# Mutational analysis of an antibody Fv against a bacterial ASCH domain-containing protein

The target is a bacterial ASCH domain-containing protein: MPALSIRQPWAWLIVHGHKDIENRDWPTNFRGRLLVHAGQTMARRYYDETCEELLRMGLLPASMPAYEDLPRGGFVGWAHVTDCRQHHPSPWKQDGSHGFVLRDSSPIPFVPFKGRLGFFNVPKEAVPS

The starting Fv, with heavy (HC) and light (LC) chains each numbered sequentially, is: VH: EVQLVQSGAEVKKPGASVKVSCKASGYTSTYFAIHWVRQAPGQGLEWIGGIDLNNGFTVYRRKFQGRVTMTADTSTSTVYMELSSLRSEDTAVYYCARPKGKKGLPVWGQGTLVTVSS VL: DVQVTQSPSSLSASVGDRVTITCRSSQSLRYRNGKDLLSWYLHKPGKAPQLLIYEASKRASGVPDRFSGSGSGTDFTLTISSLQPEDFATYYCMQFIKLPITFGQGTKVEIK

The two are predicted to dock like this:
């Protein structure tokens, strides 16, 4: 199963259907169901600044977890990559990035797992289906 | 289309508190934040702080930290800004405004005049 | 804090005049989407501020074509190509790349 490591809180925003673009500096031809891995690193200052940005932009979800409650270093849910675009109207699209367009996201119970750079393959038995 | 309706004008003595309300109508989103901005007579616009209506997350401008409290009532879609220890310099029109992503603050309430006089 | 400074503080103009107002920021306003988070507002006494321009150059819905914004990074300009009677007001630039949100000191446009 293909997986991608994404930094918190962005991984949470994706699997709960709030963020519909994953920005990368490399393109992909991958399309289909993607296992979302939450990266290990999130400094408290990074979390606080992200929440202030989302408040300023009017994009802060009511259910956004506290810093202490965001899981890191494991699988947090699914998404479906439908396209890879250099230009997209989404407020989540960064200029100059390759935006992976996401649909049908859903969370799963946290599963600890060591992430890797880029897309990586995961055995079926690592995650409940 | 969201509209913001604020409570009426207030006259207060120095040292008192004032609580201004801002009710959202036409609510169409699960994301809702309110910023407060004031204008004192002869002065420009000054940001006070912001609150997320749904989870109550707040950020206050440093100069108001300790004197301002923002709260939300999700059942009535209403945000409150309370300013304590009022001084004559707090005389101003107080506005609530709604952010909308990259558009900044496109939607504003009608304003509430707060007069602080002895 | 990010500071924004407007020029001029006031000006006198006649109907039909071209008016130019500048806004300078103490640091770049470039957001992660490659656009500048700089807005322009019109404000008349007794009324709420009205959004004119967002992302430095985009007109808000219902704003007449005579209003245009330009600039990037730290230097921005609002232009009114042909001033109308309803345009006599105070104009503010606003940055929201960082908290606290800050406004320019305002530019009062008065009838000559």
């Amino acid at each position: 199963m293909p997986a991608l490591s994404i930094r918190q809180p962005w991984a949470w925003l994706i699997v709960h259907g709030h963020k519909d673009i994953e920005n990368r500096d490399w393109p992909t031809n991958f399309r289909g169901r993607l296992l979302v891995h939450a990266g290990q690193t999130m400094a408290r200052r990074y979390y606080d600044e992200t929440c202030e940005e989302l408040l300023r932009m009017g994009l802060l979800p009511a259910s956004m977890p506290a810093y202490e409650d965001l899981p890191r270093g494991g699988f947090v849910g699914w998404a479906h990559v439908t396209d890879c675009r250099q230009h997209h109207p989404s407020p989540w699209k960064q200029d100059g990035s390759h935006g992976f367009v996401l649909r049908d996201s859903s969370p799963i119970p946290f599963v600890p797992f060591k992430g890797r750079l880029g897309f990586f393959n995961v055995p079926k038995e690592a995650v409940p289906s | 289309e969201v509209q913001l309706v604020q409570s009426g004008a207030e006259v207060k003595k120095p040292g008192a508190s004032v609580k201004v309300s801002c009710k959202a109508s036409g609510y169409t989103s699960t994301y809702f934040a309110i910023h407060w901005v004031r204008q004192a007579p002869g002065q420009g616009l000054e940001w006070i702080g912001g609150i997320d209506l749904n989870n109550g997350f707040t950020v206050y401008r440093r100069k108001f930290q300790g004197r301002v409290t923002m709260t939300a009532d999700t059942s009535t879609s209403t945000v409150y800004m309370e300013l304590s220890s009022l001084r004559s310099e707090d005389t101003a029109v107080y506005y609530c405004a709604r952010p909308k992503g990259k558009k900044g603050l496109p939607v504003w309430g009608q304003g509430t005049l707060v007069t602080v006089s002895s | 804090d990010v500071q924004v400074t407007q020029s001029p503080s006031s000006l006198s103009a006649s109907v039909g005049d071209r008016v130019t107002i500048t806004c300078r920021s103490s640091q770049s306003l470039r957001y992660r989407n490659g656009k500048d988070l700089l807005s322009w507002y019109l404000h008349k006494p007794g009324k709420a501020p009205q959004l004119l321009i967002y992302e430095a150059s985009k007109r808000a819905s219902g704003v007449p074509d005579r209003f245009s914004g330009s600039g990037s990074g730290t230097d921005f300009t609002l232009t009114i190509s042909s001033l109308q009677p309803e345009d006599f007001a105070t104009y503010y630039c606003m940055q929201f790349i960082k908290l606290p949100i800050t406004f320019g000191q305002g530019t009062k446009v008065e009838i000559k």

Every structure and binding outcome described here comes from computation, and none from measurement.

## 1. HC p.Tyr31Gln and HC p.Gly50Trp

With HC p.Tyr31Gln and HC p.Gly50Trp in place, the binder is predicted to fall far short of the starting design, which remains the template for further mutation. In the template, HC Tyr31 in CDR-H1 hydrogen-bonds to target His18 and lies against target Leu59, Leu60 and Pro61, while HC Gly50 in CDR-H2 just grazes target Leu55. The candidate cannot be placed reliably on the target. A bulky indole replacing glycine may crowd the interface, but neither mutation is tested alone.

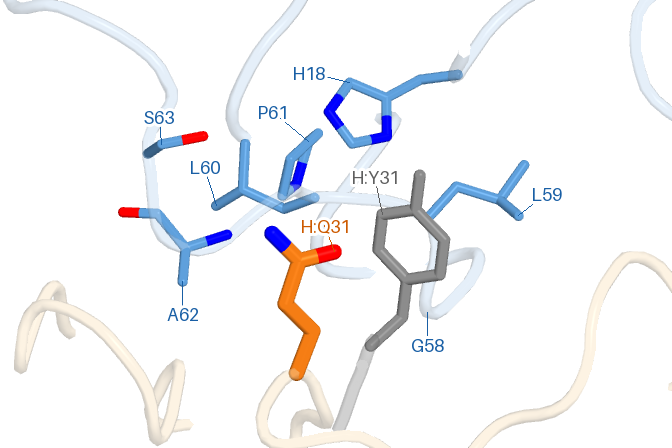
HC p.Tyr31Gln is overlaid on the template's pose near target His18 and Leu59 to Pro61, with the old side chain gray, the new one orange and target residues blue. The close-ups each come from a single predicted structure, whose polar contacts are dashed; a bond that most other predictions lack is treated as absent in the text.

## 2. LC p.Tyr31His and LC p.Leu99Arg

Against the target, the form with LC p.Tyr31His and LC p.Leu99Arg is predicted to perform on a par with the template, which is retained. In CDR-L1, histidine preserves the tyrosine's hydrogen bond to target Glu53 and its contact with target Met57. In CDR-L3, arginine exchanges the leucine's packing against target Glu52 and Arg56 for a salt bridge to that glutamate. LC Phe96 loses its packing while other contacts form, so gains and losses may cancel.

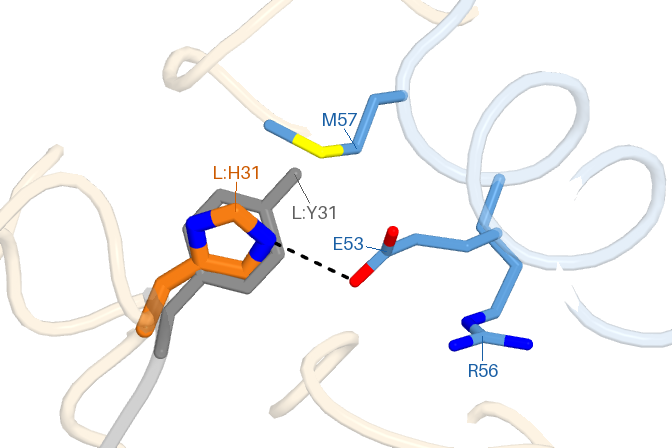
LC p.Tyr31His is shown with target Glu53, Arg56 and Met57.

## 3. LC p.Leu37Trp and LC p.Leu99Tyr

The binder is modified through LC p.Leu37Trp and LC p.Leu99Tyr, and its predicted affinity falls sharply, so both are discarded. The original leucines rest on a target helix, LC Leu37 of CDR-L1 against its Met57 and LC Leu99 against its Glu52 and Arg56. No dependable binding mode emerges for the candidate. One or both aromatic rings may be too large for these sites.

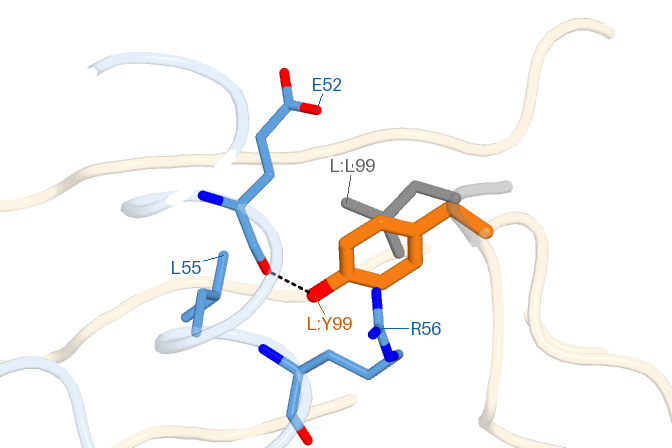
LC p.Leu99Tyr is shown with target Glu52, Leu55 and Arg56.

## 4. HC p.Gly101Met and LC p.Tyr31Ile

With HC p.Gly101Met and LC p.Tyr31Ile in place, the binder is expected to underperform the template by a wide margin, and neither is kept. In the template, HC Gly101 in CDR-H3 shares a main-chain hydrogen bond with target Met57. The candidate's geometry is too uncertain to read, but an isoleucine side chain cannot reproduce the hydrogen bond from LC Tyr31 to target Glu53. That loss is a plausible cause, although the new methionine may contribute.

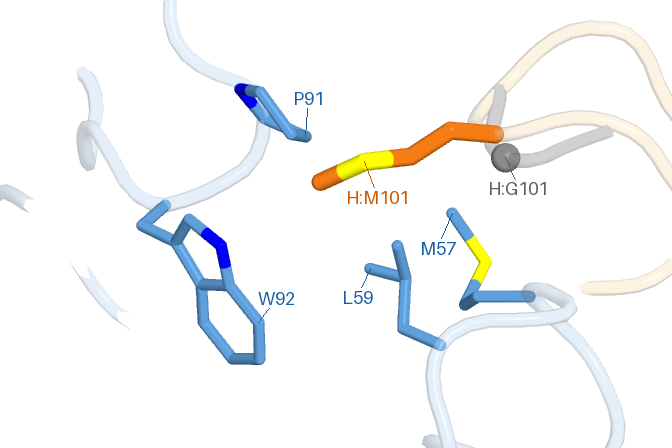
HC p.Gly101Met is overlaid on the template's pose near target Met57, Leu59, Pro91 and Trp92.

## 5. HC p.Gly50Ala and HC p.Asp52Gln

Against the target, the form with HC p.Gly50Ala and HC p.Asp52Gln is predicted to perform better, and it becomes the template. In CDR-H2, HC Asp52 only packs against target Leu60, whereas glutamine also hydrogen-bonds to that residue's backbone. A longer, neutral amide that can donate a hydrogen bond plausibly suits this loop better than a carboxylate. HC Ala50 has no persistent contact where glycine brushed target Leu55, though it may act indirectly. Elsewhere, HC His35 gains a bond to the backbone of target Arg56 and HC Pro99 reaches target Met57, while HC Phe57 leaves target Leu60.

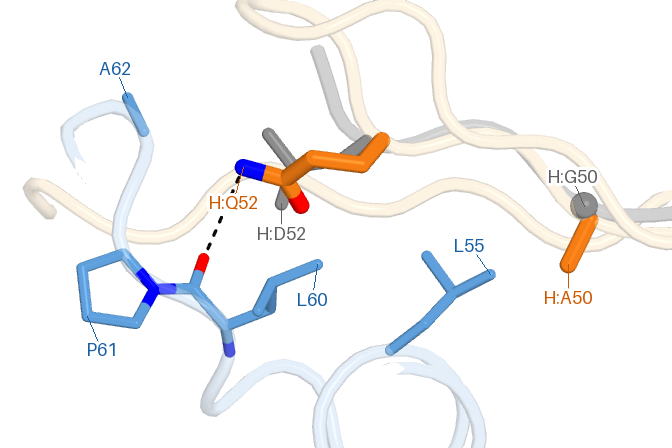
HC p.Asp52Gln and HC p.Gly50Ala are shown with target Leu55, Leu60, Pro61 and Ala62.

## 6. HC p.Asn54Ile and HC p.Pro99Asn

HC p.Asn54Ile and HC p.Pro99Asn modify the binder, and its computed affinity holds steady, leaving the template unchanged. In CDR-H2, isoleucine firms up a marginal contact with target Ala62. In CDR-H3, asparagine replaces the proline's packing along target Arg56 to Gly58 with hydrogen bonds to the backbone at both ends of that stretch. HC His35 loses its bond to target Arg56, so the exchange seems roughly even.

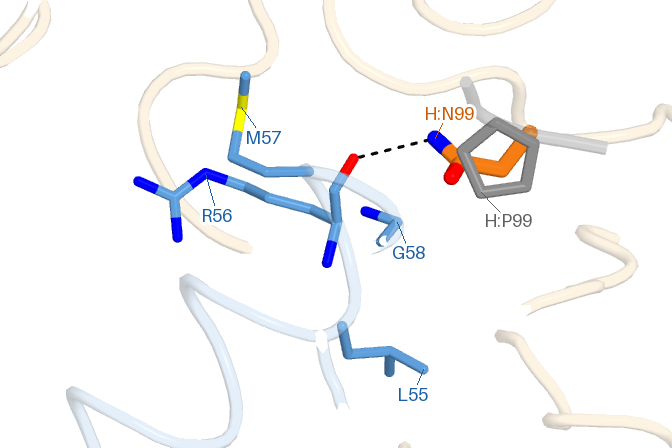
HC p.Pro99Asn is shown with target Leu55 to Gly58.

## 7. HC p.Pro99Glu

With HC p.Pro99Glu in place, the binder is predicted to do far worse than the template, and the mutation is dropped. Proline fits against target Arg56 to Gly58, but the glutamate candidate yields no credible complex. Since asparagine is tolerated here, losing the ring is unlikely to be the whole cause. More probably, a longer, charged side chain sits poorly against backbone carbonyls to which it cannot donate hydrogen bonds.

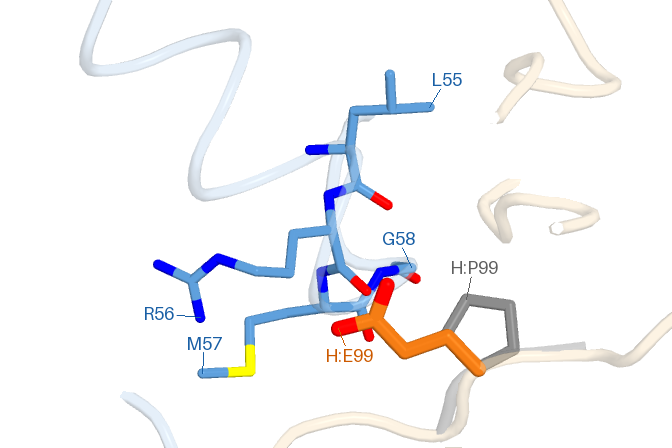
HC p.Pro99Glu is overlaid on the template's pose near target Leu55 to Gly58.

## 8. HC p.Gly101Gln

Against the target, the HC p.Gly101Gln form is modelled as performing on a par with the template, and it is not adopted. Glutamine keeps the main-chain bond to target Met57 and adds packing against target Leu59 and Pro91, while CDR-H1 gains contacts with target His18 and Ala62. Losses on the helix, including the bond from HC His35 to target Arg56, may offset these additions.

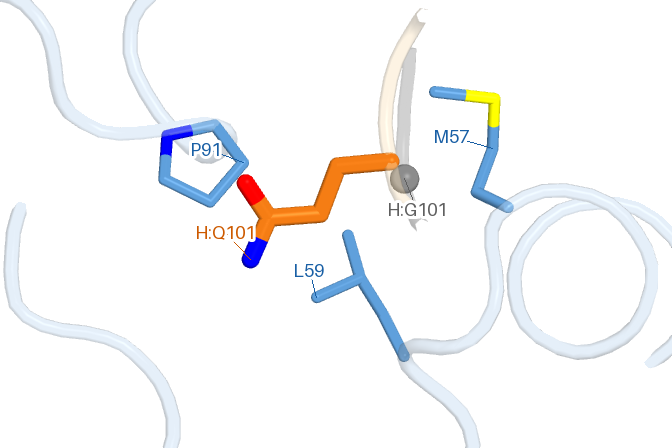
HC p.Gly101Gln is shown with target Met57, Leu59 and Pro91.

## 9. LC p.Tyr31Phe and LC p.Phe96Tyr

The binder is altered through LC p.Tyr31Phe and LC p.Phe96Tyr, and its predicted affinity drops steeply, so the template stands. The first mutation removes the hydroxyl that bonds to target Glu53. The second adds one to a CDR-L3 ring that lies against target Arg56 and Met57. Either a lost polar partner or a crowded ring could be responsible, and there is no trustworthy structure to distinguish them.

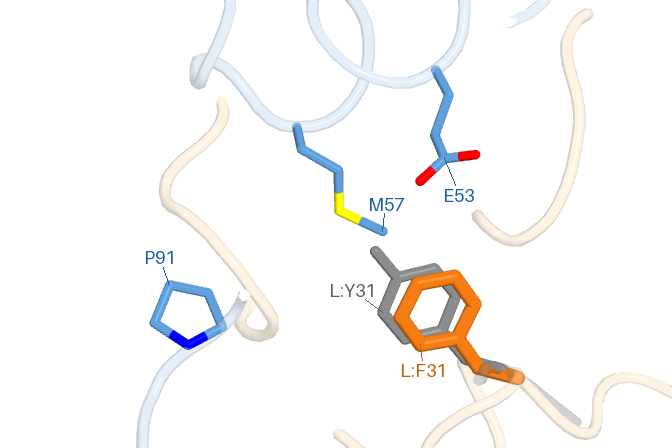
LC p.Tyr31Phe is overlaid on the template's pose near target Glu53, Met57 and Pro91.

## 10. HC p.Tyr31Phe

With HC p.Tyr31Phe in place, the binder is predicted to match the template, which is kept. In this template, HC Tyr31 touches target Leu59 and Pro61 without bonding to target His18. Phenylalanine preserves both contacts and adds target Leu60, suggesting that the hydroxyl contributes little here.

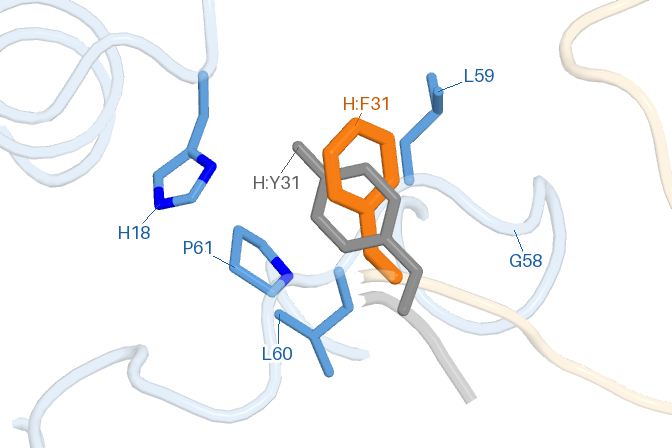
HC p.Tyr31Phe is shown with target His18 and Gly58 to Pro61.

## 11. HC p.Tyr31Lys

Against the target, the HC p.Tyr31Lys form is predicted to perform better than the template, and replaces it. Lysine gives up the ring's packing against target Leu59 and Pro61 and finds no lasting partner. The only gain is a hydrogen bond from HC Asn55 to the backbone of target Ala62. The lysine's own contacts do not explain the improvement, though removing the ring may let neighbouring loops settle differently.

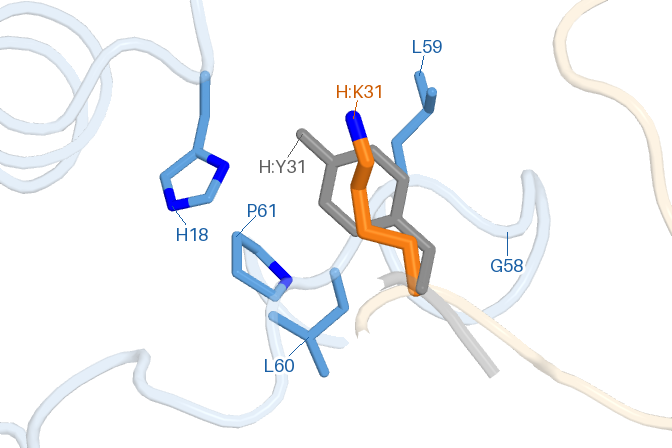
HC p.Tyr31Lys is shown with target His18 and Gly58 to Pro61.

## 12. HC p.Gly101Thr and LC p.Ile97Leu

HC p.Gly101Thr and LC p.Ile97Leu modify the binder, and its computed affinity falls greatly, so neither is carried forward. Threonine retains the main-chain bond to target Met57, adds a second bond there and touches target Pro91. In CDR-L3, leucine preserves the isoleucine's backbone bond to target Arg56. However, HC His35 no longer packs against target Arg56, nor HC Pro99 against target Gly58. Threonine may displace its neighbours, but these changes scarcely account for so large a fall.

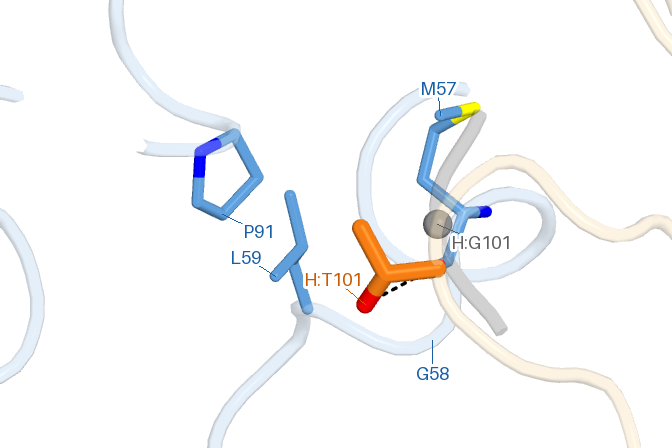
HC p.Gly101Thr is shown with target Met57 to Leu59 and Pro91.

## 13. HC p.Asn54Trp and HC p.Gly101Thr

With HC p.Asn54Trp and HC p.Gly101Thr in place, the binder is expected to trail the template badly, and the pair is set aside. Tryptophan contacts only target Ala62, as asparagine does. Threonine keeps the main-chain bond and reaches target Leu59 and Pro91. Although packing increases elsewhere, HC His35 loses its hold on target Arg56 and HC Asn55 its bond to target Ala62. The added packing apparently cannot compensate.

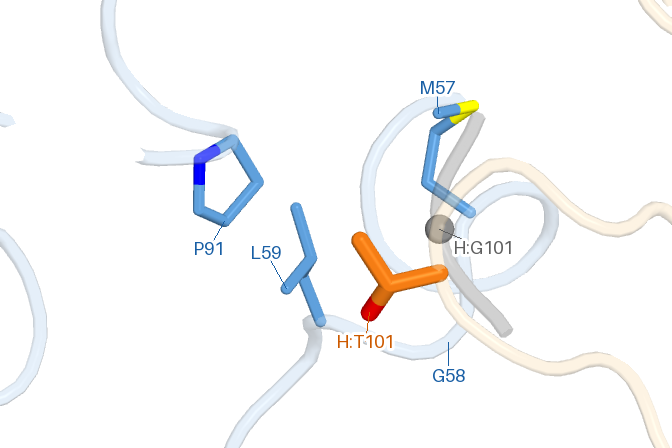
HC p.Gly101Thr is shown beside target Met57, Gly58, Leu59 and Pro91.

## 14. LC p.Phe96Asn

Against the target, the LC p.Phe96Asn form is predicted to perform far worse than the template, which stays. Asparagine maintains the backbone hydrogen bond and packing with target Arg56 but loses target Met57. A small amide is probably a poor substitute for an aromatic ring beside methionine. Because candidate 2 keeps the ring but loses its packing without a net penalty, phenylalanine may also support the binder's own loops.

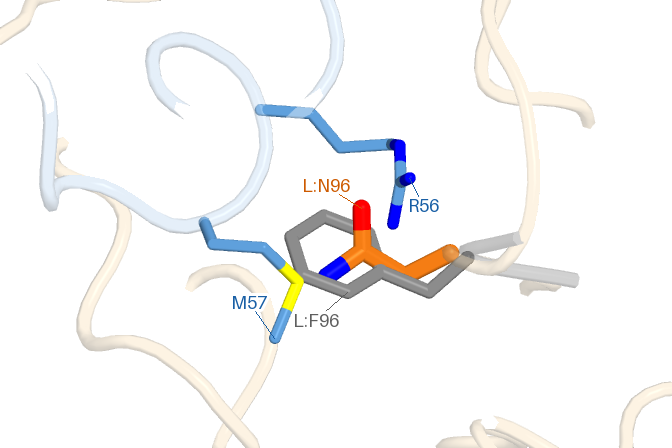
LC p.Phe96Asn is shown with target Arg56 and Met57.

## 15. HC p.Gly101Thr

The binder is modified through HC p.Gly101Thr alone, and its predicted affinity falls, so glycine is retained. Threonine gains target Leu59 and Pro91, but here forfeits the main-chain bond to target Met57. HC His35 again separates from target Arg56, and HC Val59 from target Leu55. As glutamine is tolerated, branching next to the backbone is a likelier problem than size. The larger losses in candidates 12 and 13 suggest that their second mutations add to the cost when paired with threonine.

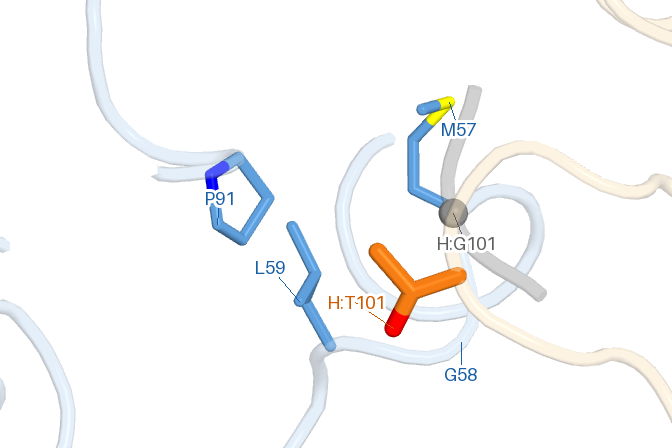
HC p.Gly101Thr is shown near target Met57 to Leu59 and Pro91.

## 16. HC p.Thr30Asp and HC p.Asn55Ser

With HC p.Thr30Asp and HC p.Asn55Ser in place, the binder is predicted to outbind the template, and both are adopted. In CDR-H1, HC Thr30 has no stable contact, whereas aspartate forms a main-chain hydrogen bond with target Ala62. In CDR-H2, serine still touches that alanine but gives up the asparagine's bond to it. HC Lys31 now hydrogen-bonds to target His18 and packs against it and target Leu60. Since the aspartate binds through its backbone, the benefit may come from repositioning CDR-H1, although neither mutation can be credited separately.

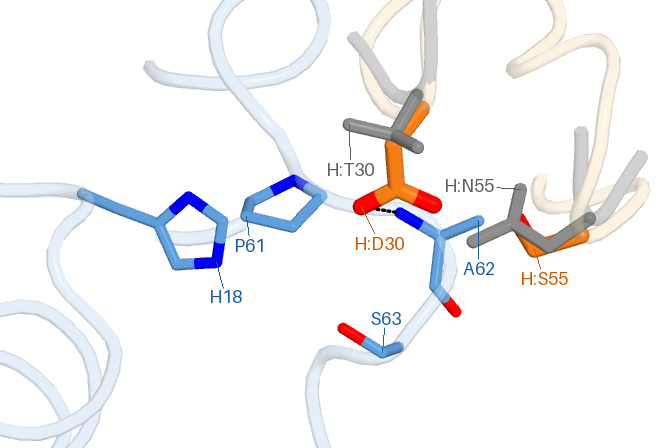
HC p.Thr30Asp and HC p.Asn55Ser are shown with target His18 and Pro61 to Ser63.

## 17. HC p.Phe57Tyr and LC p.Ile97Leu

Against the target, the form with HC p.Phe57Tyr and LC p.Ile97Leu is predicted to perform much like the template, and is not taken up. Either ring in CDR-H2 covers target Cys51, Leu55 and Leu60, and LC Leu97 keeps the backbone bond to target Arg56. These conservative mutations appear to preserve what each position supplies.

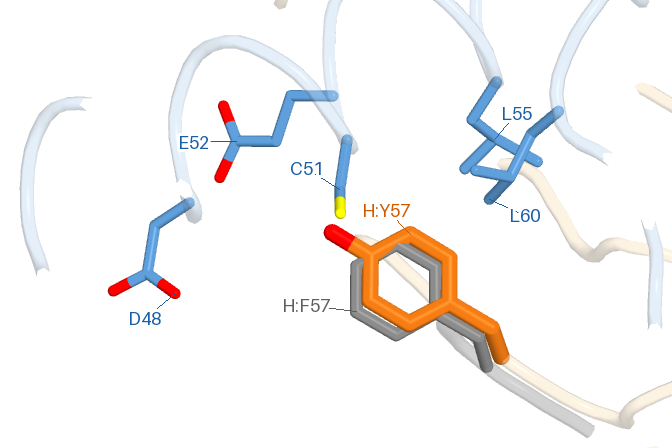
HC p.Phe57Tyr is shown with target Cys51, Glu52, Leu55 and Leu60.

## The resulting design and the target's preferences

Candidate 16 is the best design overall, with a confidently modelled interface and predicted binding far better than at the start. It carries HC p.Thr30Asp, p.Tyr31Lys, p.Gly50Ala, p.Asp52Gln and p.Asn55Ser, with the LC unchanged.

Its sequence is: VH: EVQLVQSGAEVKKPGASVKVSCKASGYTSDKFAIHWVRQAPGQGLEWIGAIQLNSGFTVYRRKFQGRVTMTADTSTSTVYMELSSLRSEDTAVYYCARPKGKKGLPVWGQGTLVTVSS VL: DVQVTQSPSSLSASVGDRVTITCRSSQSLRYRNGKDLLSWYLHKPGKAPQLLIYEASKRASGVPDRFSGSGSGTDFTLTISSLQPEDFATYYCMQFIKLPITFGQGTKVEIK

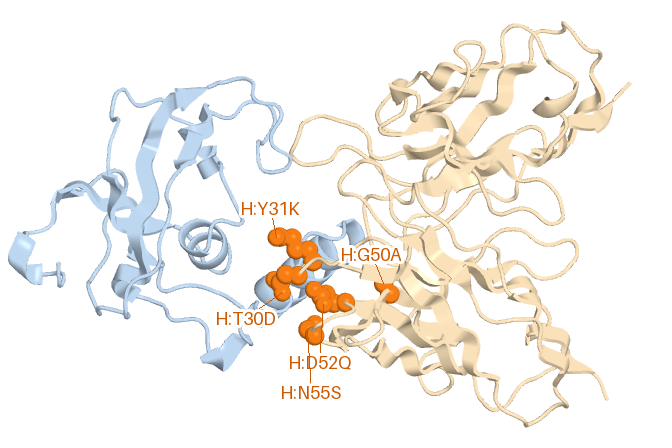
The whole final complex is shown with the target pale blue, the binder pale orange and the side chains that differ from the start as orange spheres.

On the target helix from Cys51 to Met57, the predictions favor conserving the existing contacts. Hydrophobic HC Ala50, Phe57 and Val59 cover target Leu55, while HC His35, HC Pro99 and aromatic LC Phe96 gather around target Arg56 and Met57. Target Glu53 takes a salt bridge from LC Arg32 and appears to prefer a hydrogen-bond donor, tyrosine or histidine, at LC position 31.

On the following target loop, through Ala62, the predictions favor polar binder residues and bonds to the target backbone. HC Gln52 and Asp30 supply these bonds, accompanied by a small HC Ser55 and by HC Lys31, which reaches target His18. Only the lysine's benefit is isolated.

The predictions disfavor glutamate at HC position 99, threonine in place of HC Gly101 and asparagine in place of LC Phe96. Less certainly, because the mutations come in pairs, they argue against large aromatics at HC position 50 and LC positions 37 and 99. Overall, they favor improving the fit to the target loop while leaving the contacts around target Arg56 and Met57 intact.